The target is UPF0311 protein E6G85_21560 from Alphaproteobacteria.

Target sequence: MAVRPRAAQCGPTETMNQVRKTASSDTPMPEIKTEFLFTLALELEVSNLGNMPYGTRRVGRFVAGSFDGPKVKGMVLPGGACWMLLRSDDVLEIEARITLETDDKQQIHMSWKAFRHGPKEVIDRLNRSEIVDAETYYFRATPYFETSSGKYSWMNRICSIATGSRTAGKRTFDVFQVL

Starting binder: SLIAHSKDLKVSPDAEKVIEQLKKAVKDMGLDVNFAPSNEELVKEVKLALKNGNYDVFIRLKYPNGEPAGTLSVKFFKEDGKHIARIIGIRLND

Co-folded model of the target and the binder:
Amino acid sequence: MAVRPRAAQCGPTETMNQVRKTASSDTPMPEIKTEFLFTLALELEVSNLGNMPYGTRRVGRFVAGSFDGPKVKGMVLPGGACWMLLRSDDVLEIEARITLETDDKQQIHMSWKAFRHGPKEVIDRLNRSEIVDAETYYFRATPYFETSSGKYSWMNRICSIATGSRTAGKRTFDVFQVL
Amino acid sequence: SLIAHSKDLKVSPDAEKVIEQLKKAVKDMGLDVNFAPSNEELVKEVKLALKNGNYDVFIRLKYPNGEPAGTLSVKFFKEDGKHIARIIGIRLND
């Protein structure tokens, strides 16, 4: 029962589904296009809260950070954090919030959910603070932005994805806009 | 609360010389601050940054009186076989 597109495109609405059935057999699948936004670099300090009934809780406080991209760049304001849950299936579930300050002094709120997992040997190397090829593990995030800045208001209207990497005490994300 | 403008430096492959280049760049920005970590402490991380080529270093700063001043953010990368240290900015404490 492997990978099926969710034809839950909602079950067929009668009219639209019928029209698309005759055309869709000859139509190539659409692609998701992306554009690089910025690289985010974060330094964090981790508190281990221990084992809960539903997993191991860690909290990371972001103590420094910067972001650098062709349309937006600057520094991370203090006070942000991430909440990490190591699930029983060894997936690290992450929720995070930060405030970005651009080099022209505008403020952007950024939040994301992420998943990180990989082969035990690879994760063990990360835990020893080794530099590990990010292609050998899964670390992906879905960022969201909000701002009252006029210049950066376009960020209120986009979906984003990010690929992450980890070293001891640091996290890096390459963030892309979905077009 | 203060963000300095971005500046790219061509840096030495020698970590101790890189640290001195960064200190000079910060001083040239008109800031009266010192790096809080010792050069010995910084050399280990700067060596990793030079080796890996895409690595961020966050350097704590202090005022001459010893009080914390803020943080310098530097992105290391290679361009045309040369080591580049991009000063992303400095955030001074409130």
């Amino acid at each position: 029962m492997a990978v099926r597109p969710r034809a839950a495109q909602c079950g067929p609405t009668e009219t639209m589904n019928q029209v698309r059935k005759t055309a869709s057999s000859d139509t190539p699948m659409p692609e998701i296009k992306t554009e690089f936004l910025f690289t985010l670099a974060l330094e964090l300090e981790v508190s281990n809260l221990g084992n809960m009934p539903y997993g191991t809780r860690r909290v990371g406080r972001f103590v420094a950070g910067s972001f650098d991209g062709p349309k937006v760049k600057g520094m991370v304001l203090p006070g942000g954090a991430c909440w990490m849950l190591l699930r029983s299936d060894d997936v690290l579930e992450i929720e995070a919030r930060i405030t970005l300050e651009t080099d022209d002094k505008q403020q952007i709120h950024m939040s994301w959910k992420a998943f990180r997992h990989g082969p035990k040997e690879v994760i063990d190397r990360l835990n020893r603070s080794e530099i590990v090829d990010a292609e050998t593990y899964y670390f992906r995030a879905t960022p969201y932005f909000e701002t009252s800045s006029g210049k950066y208001s376009w960020m209120n209207r986009i979906c984003s994805i990010a690929t992450g990497s980890r070293t001891a005490g640091k996290r890096t994300f390459d963030v892309f806009q979905v077009l | 609360s203060l963000i300095a403008h971005s500046k790219d430096l061509k840096v030495s492959p020698d970590a101790e010389k890189v640290i001195e280049q960064l200190k000079k760049a910060v001083k040239d920005m008109g800031l009266d601050v010192n790096f809080a970590p010792s050069n010995e402490e910084l050399v280990k991380e700067v060596k990793l940054a030079l080796k890996n080529g895409n690595y961020d270093v966050f350097i704590r700063l202090k005022y001459p009186n010893g009080e914390p001043a803020g943080t310098l953010s530097v992105k290391f990368f290679k361009e045309d076989g040369k080591h580049i240290a991009r000063i992303i900015g400095i955030r001074l404490n409130d």

All structures and binding outcomes here are computational predictions, and none has been measured.

## Step 1: Tyr55

Binder Tyr55 only grazes target Ile131 and Lys170. What does methionine in its place do?

Prediction: The change is computed to be unfavorable, and Tyr55 stays. Methionine packs against target Ala168, while target Ile131 trades binder Asn52 for Leu48 as its partner. These shifts do not clearly explain the loss.

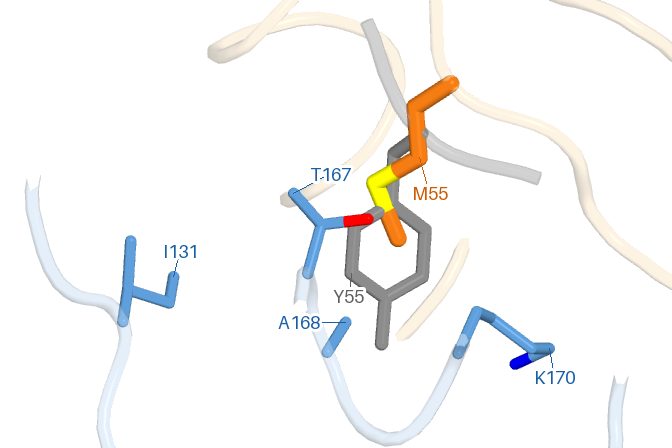
Methionine (orange) in place of binder Tyr55 (gray), with target Ile131, Thr167, Ala168 and Lys170 (blue). Throughout, dashed lines are the polar contacts of just the one model drawn; the text counts only contacts that most of the models share.

## Step 2: Ser73

Binder Ser73 rests against target Met75. How does tyrosine fare in its place?

Prediction: It is predicted to destabilize the complex greatly and is dropped. The ring adds contacts with target Ala64, Gly65 and Ser66, but binder Ile88 loses Ser66 and binder Asn52 loses target Ile131. A large ring may crowd the two surfaces out of their fit.

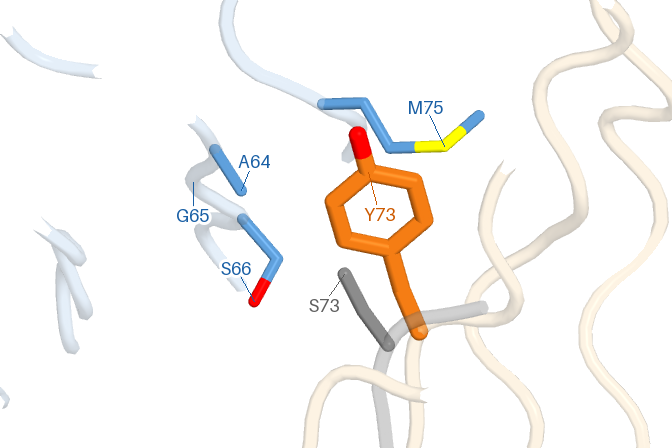
Tyrosine in place of binder Ser73, with target Ala64, Gly65, Ser66 and Met75.

## Step 3: Asn52

Binder Asn52, in the second helix, lies against target Ile131. What about phenylalanine in its place?

Prediction: Predicted binding is essentially unchanged, so Asn52 stays. The ring meets the same isoleucine and finds no further partner.

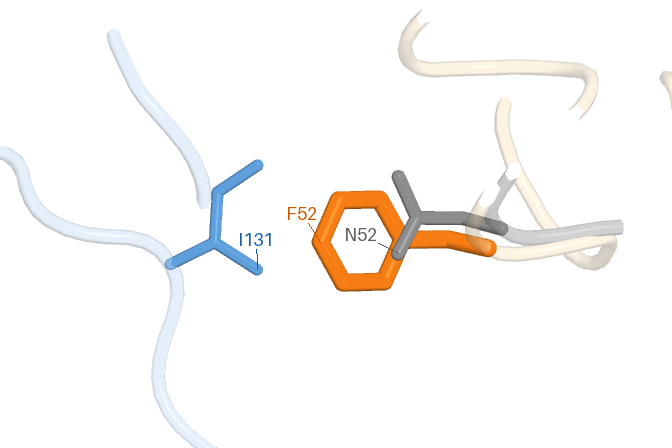
Phenylalanine in place of binder Asn52, with target Ile131.

## Step 4: Arg86

Binder Arg86 forms a salt bridge with target Asp68. What happens with lysine in its place?

Prediction: The change is predicted to be neutral and is not kept. Lysine makes the same bridge, suggesting that either positive side chain serves.

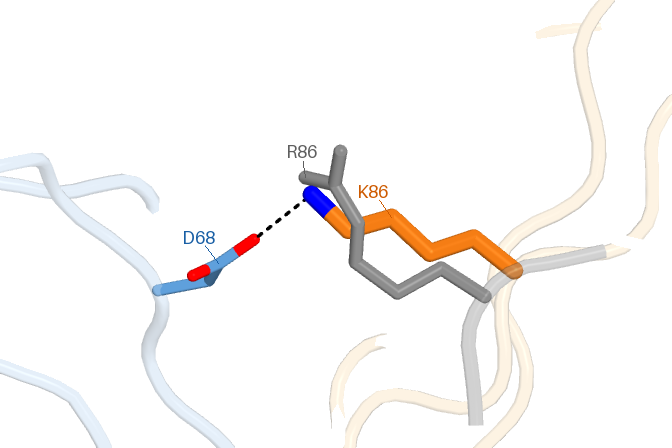
Lysine in place of binder Arg86, with target Asp68.

## Step 5: Asp56

Binder Asp56, on the third strand, touches target Ala41. What does methionine do in its place?

Prediction: It is predicted to stabilize the complex and joins the best design so far. Methionine spans target Thr39, Ala41, Ser66 and Phe67, and binder Leu2 and Ala4 gain contacts elsewhere. A hydrophobic side chain probably suits this uncharged patch better than a carboxylate, which is costly to bury.

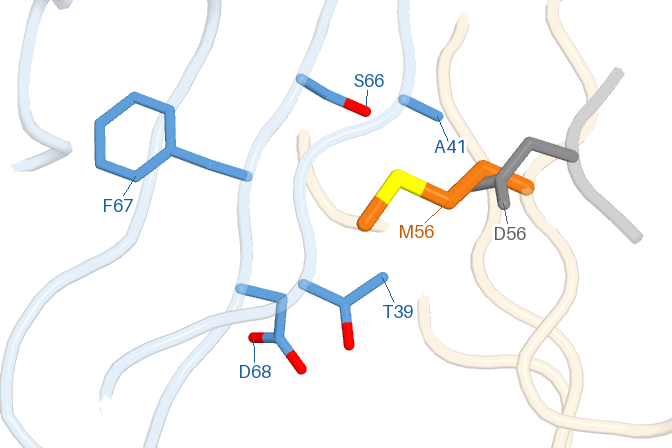
Methionine in place of binder Asp56, with target Thr39, Ala41, Ser66, Phe67 and Asp68.

## Step 6: Asn54 and Arg60

Binder Asn54 hydrogen-bonds to target Thr39, and binder Arg60 forms a salt bridge with target Glu43. What follows from aspartate in place of Asn54 together with tyrosine in place of Arg60?

Prediction: Predicted binding is sharply reduced, and both changes are discarded. Asp54 has no lasting target contact, while Tyr60 hydrogen-bonds to Glu43 but cannot balance its charge. Either loss, or both, could be responsible.

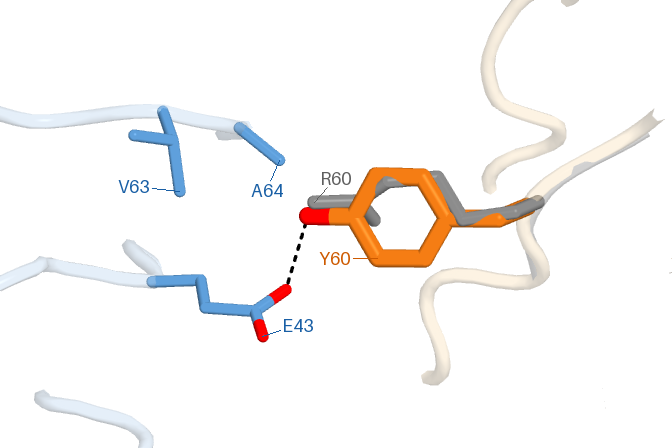
Tyrosine in place of binder Arg60, with target Glu43, Val63 and Ala64.

## Step 7: Arg86

Binder Arg86 pairs with target Asp68. How does glutamine fare in its place?

Prediction: The design is predicted to bind far worse, so Arg86 stays. No reliable bound arrangement emerges from which to read contacts. Since lysine is tolerated and uncharged glutamine is not, the positive charge appears to be what matters.

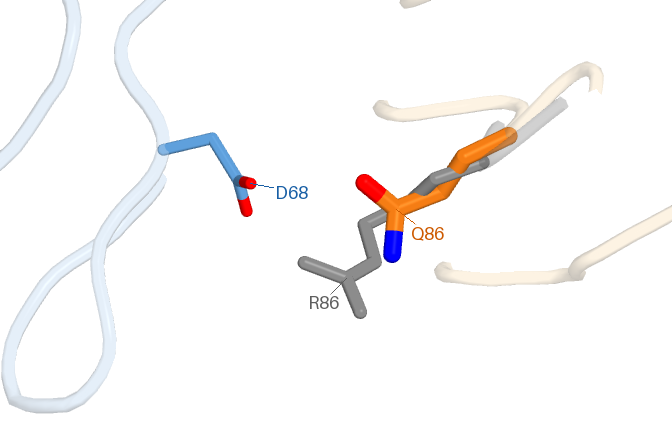
Glutamine in place of binder Arg86, with target Asp68.

## Step 8: Tyr55

In the best design so far, binder Tyr55 packs against target Thr167 and Lys170. What about glutamate in its place?

Prediction: The change is computed to be neutral and is set aside. Glutamate only brushes those residues and forms no salt bridge with the lysine, so the ring's packing seems dispensable.

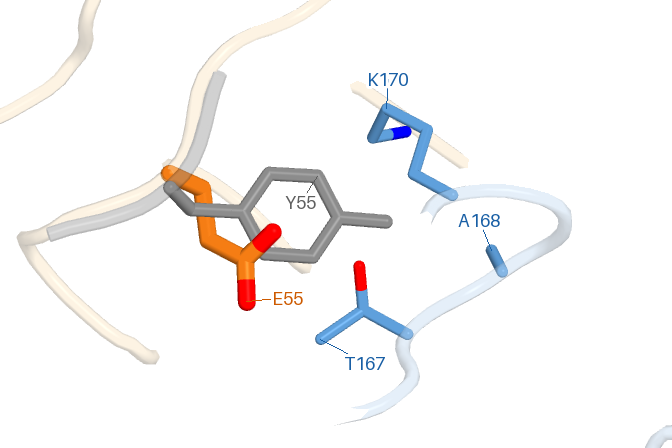
Glutamate in place of binder Tyr55, with target Thr167, Ala168 and Lys170.

## Step 9: Tyr55

Binder Tyr55 still lies against target Thr167 and Lys170. What does tryptophan do in its place?

Prediction: It is predicted to be strongly deleterious and is dropped. Tryptophan keeps only Thr167, while binder Ser6 leaves target Lys73 and binder Ser73 loses its hydrogen bond to target Ser66. Because glutamate is tolerated with little contact, these wider shifts may matter more than local packing.

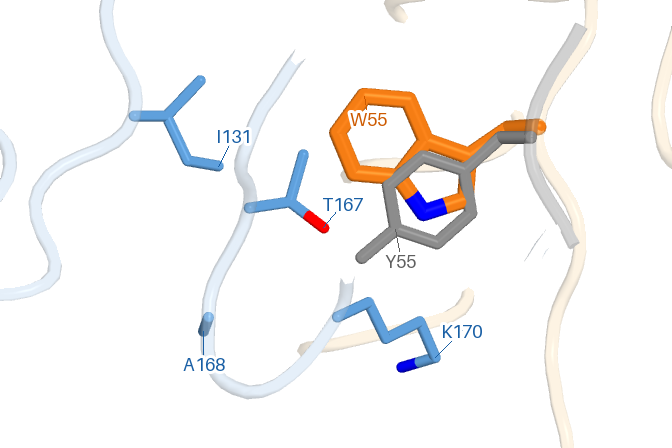
Tryptophan in place of binder Tyr55, with target Ile131, Thr167, Ala168 and Lys170.

## Step 10: Ile90

Binder Ile90, on the fifth strand, makes only glancing contact with target Met75. What happens with threonine in its place?

Prediction: The change is computed to be highly unfavorable, and Ile90 stays. Threonine also skims Met75, and binder Ser73 loses its hydrogen bond to target Ser66. The contacts explain little, though isoleucine may support the binder's own sheet.

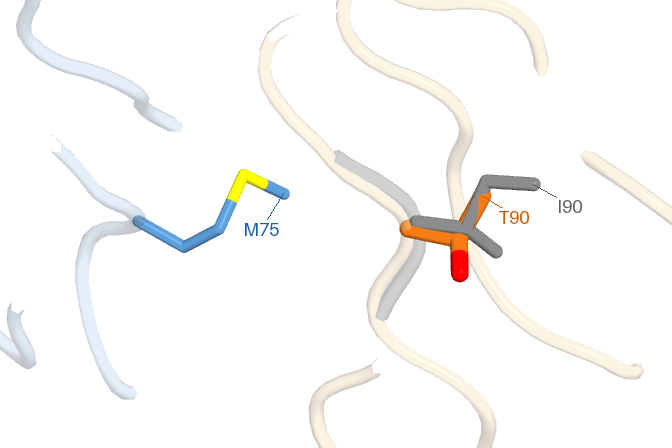
Threonine in place of binder Ile90, with target Met75.

## Step 11: Phe58

Binder Phe58 covers target Ala41, Leu42, Glu43, Ala64, Gly65 and Lys170. How does isoleucine fare in its place?

Prediction: Predicted binding is greatly reduced, so Phe58 stays. Isoleucine keeps these partners except Leu42, while binder Ser6 and Arg91 lose contacts elsewhere. Alanine and glycine leave the target's backbone exposed, and a flat ring probably covers it better than a branched chain.

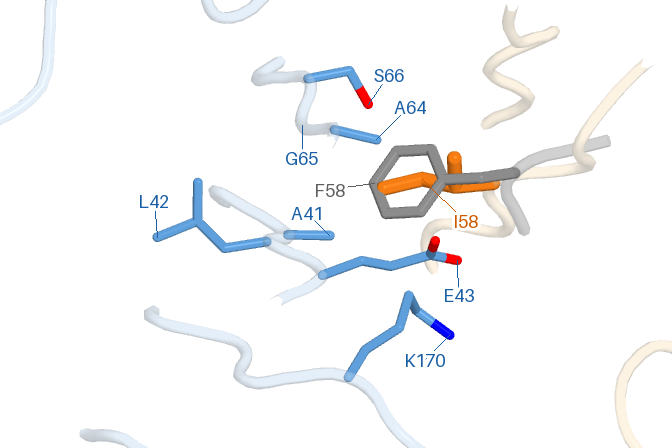
Isoleucine in place of binder Phe58, with target Ala41, Leu42, Glu43, Ala64, Gly65, Ser66 and Lys170.

## Step 12: Asn54 and Phe58

Binder Asn54 hydrogen-bonds to target Thr39, and binder Phe58 covers the patch around target Ala41 and Gly65. What follows from tyrosine in place of Asn54 together with leucine in place of Phe58?

Prediction: The pair is predicted to destabilize the complex severely and is discarded. Tyr54 touches Thr39 without the hydrogen bond, and Leu58 reaches only target Ala41, Leu42 and Gly65. The result fits a preference for a ring at 58, but the two effects cannot be separated.

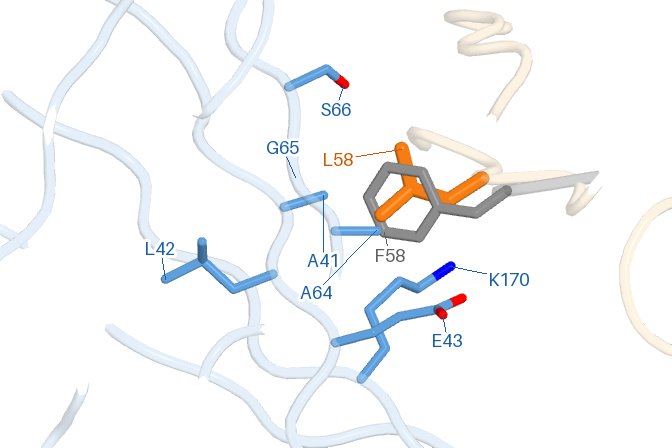
Leucine in place of binder Phe58, with target Ala41, Leu42, Glu43, Ala64, Gly65, Ser66 and Lys170.

## Step 13: Thr71

Binder Thr71, on the fourth strand, grazes target Met75. What does isoleucine do in its place?

Prediction: It is predicted to be beneficial and is carried forward. Isoleucine lightly touches target Val63, Ala64 and Met75, and binder Ser73 now packs against Met75. A nonpolar side chain may suit these hydrophobic neighbors, although such faint contacts are only a partial explanation.

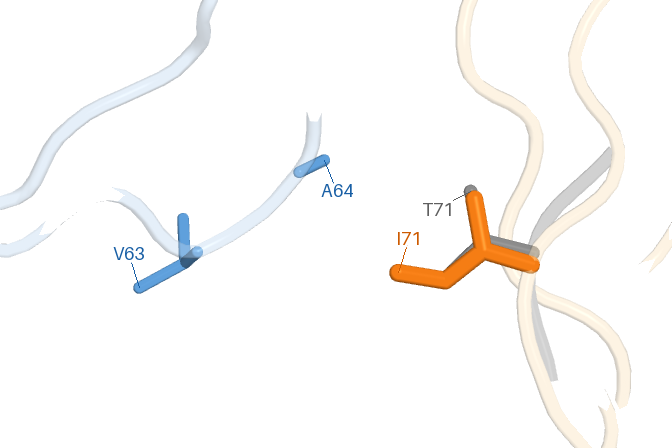
Isoleucine in place of binder Thr71, with target Val63 and Ala64.

## Step 14: Glu45

Binder Glu45, in the second helix, forms a salt bridge with target Lys170. What about glutamine in its place?

Prediction: Predicted binding is about the same, and Glu45 stays. Glutamine hardly reaches the lysine, so this bridge seems to contribute little.

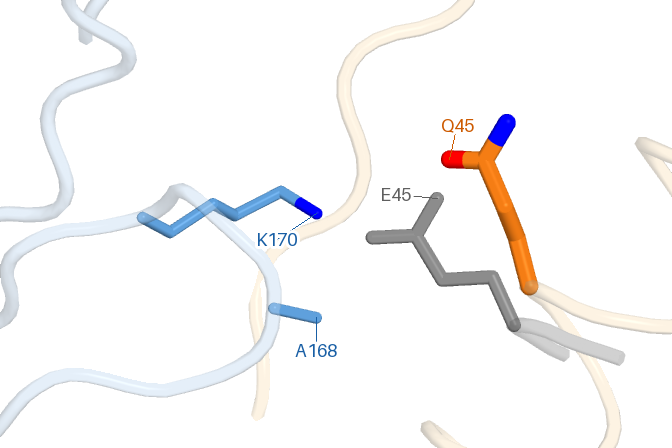
Glutamine in place of binder Glu45, with target Ala168 and Lys170.

## Step 15: Leu2 and Met56

Binder Leu2 touches target Met75, Glu101 and Lys105, with a backbone hydrogen bond to Lys105. Binder Met56 spans target Thr39, Ala41, Ser66 and Phe67. What follows from tyrosine in place of Leu2 together with phenylalanine in place of Met56?

Prediction: The design is predicted to bind better and becomes the best design so far. Both positions keep their contacts. Tyr2 adds target Gly74, Thr102 and Asp103, while Phe56 adds target Asp68 and a backbone hydrogen bond to target Lys170. Broader coverage by the rings plausibly helps, but neither change can be credited alone.

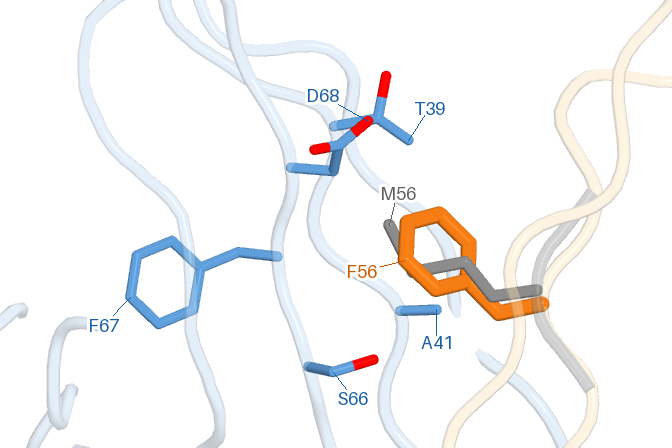
Phenylalanine in place of binder Met56, with target Thr39, Ala41, Ser66, Phe67 and Asp68.

## Step 16: Phe58

Binder Phe58 now lies across target Ala41, Glu43, Ala64, Gly65 and Lys170. How does threonine fare in its place?

Prediction: The change is computed to be unfavorable and is dropped. Threonine contacts only Glu43, with a hydrogen bond, and binder Phe56 loses its backbone bond to Lys170. The new polar contact apparently cannot replace the ring's coverage.

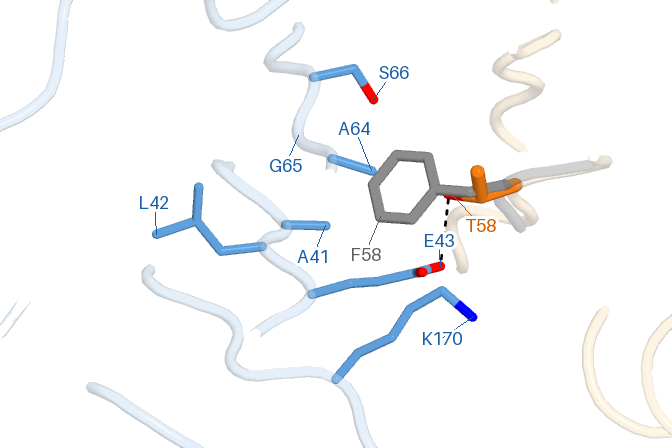
Threonine in place of binder Phe58, with target Ala41, Leu42, Glu43, Ala64, Gly65, Ser66 and Lys170.

## What the target wants

The best design overall comes from step 15 and carries Tyr2, Phe56 and Ile71. It is predicted to bind far better than the starting binder, with a confidently modelled interface.

Final binder: SYIAHSKDLKVSPDAEKVIEQLKKAVKDMGLDVNFAPSNEELVKEVKLALKNGNYFVFIRLKYPNGEPAGILSVKFFKEDGKHIARIIGIRLND

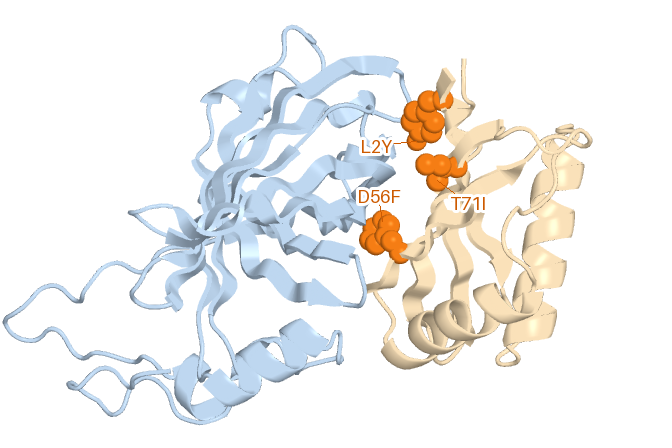
The final complex, with the target pale blue, the binder pale orange and side chains that differ from the start as orange spheres.

The predictions favor hydrophobic coverage of the target's strands around Ala41, Gly65 and Phe67, with phenylalanine at binder position 58 and methionine or phenylalanine at 56. They also favor isoleucine at binder positions 71 and 90, near target Met75. Tyrosine at binder position 2 covers the area around target Glu101 and Lys105, though its benefit is seen only alongside Phe56.

Among charges, the predictions favor arginine or lysine at binder position 86, facing target Asp68, which binder Lys75 also bridges. Binder Asn54 and Arg60 are prudent to keep, although neither is tested alone, whereas binder Glu45 and Asn52 each tolerate the replacement tried.

The predictions disfavor tyrosine at binder position 73, methionine or tryptophan at 55, aspartate at 56, glutamine at 86, threonine at 90, and smaller nonaromatic side chains at 58.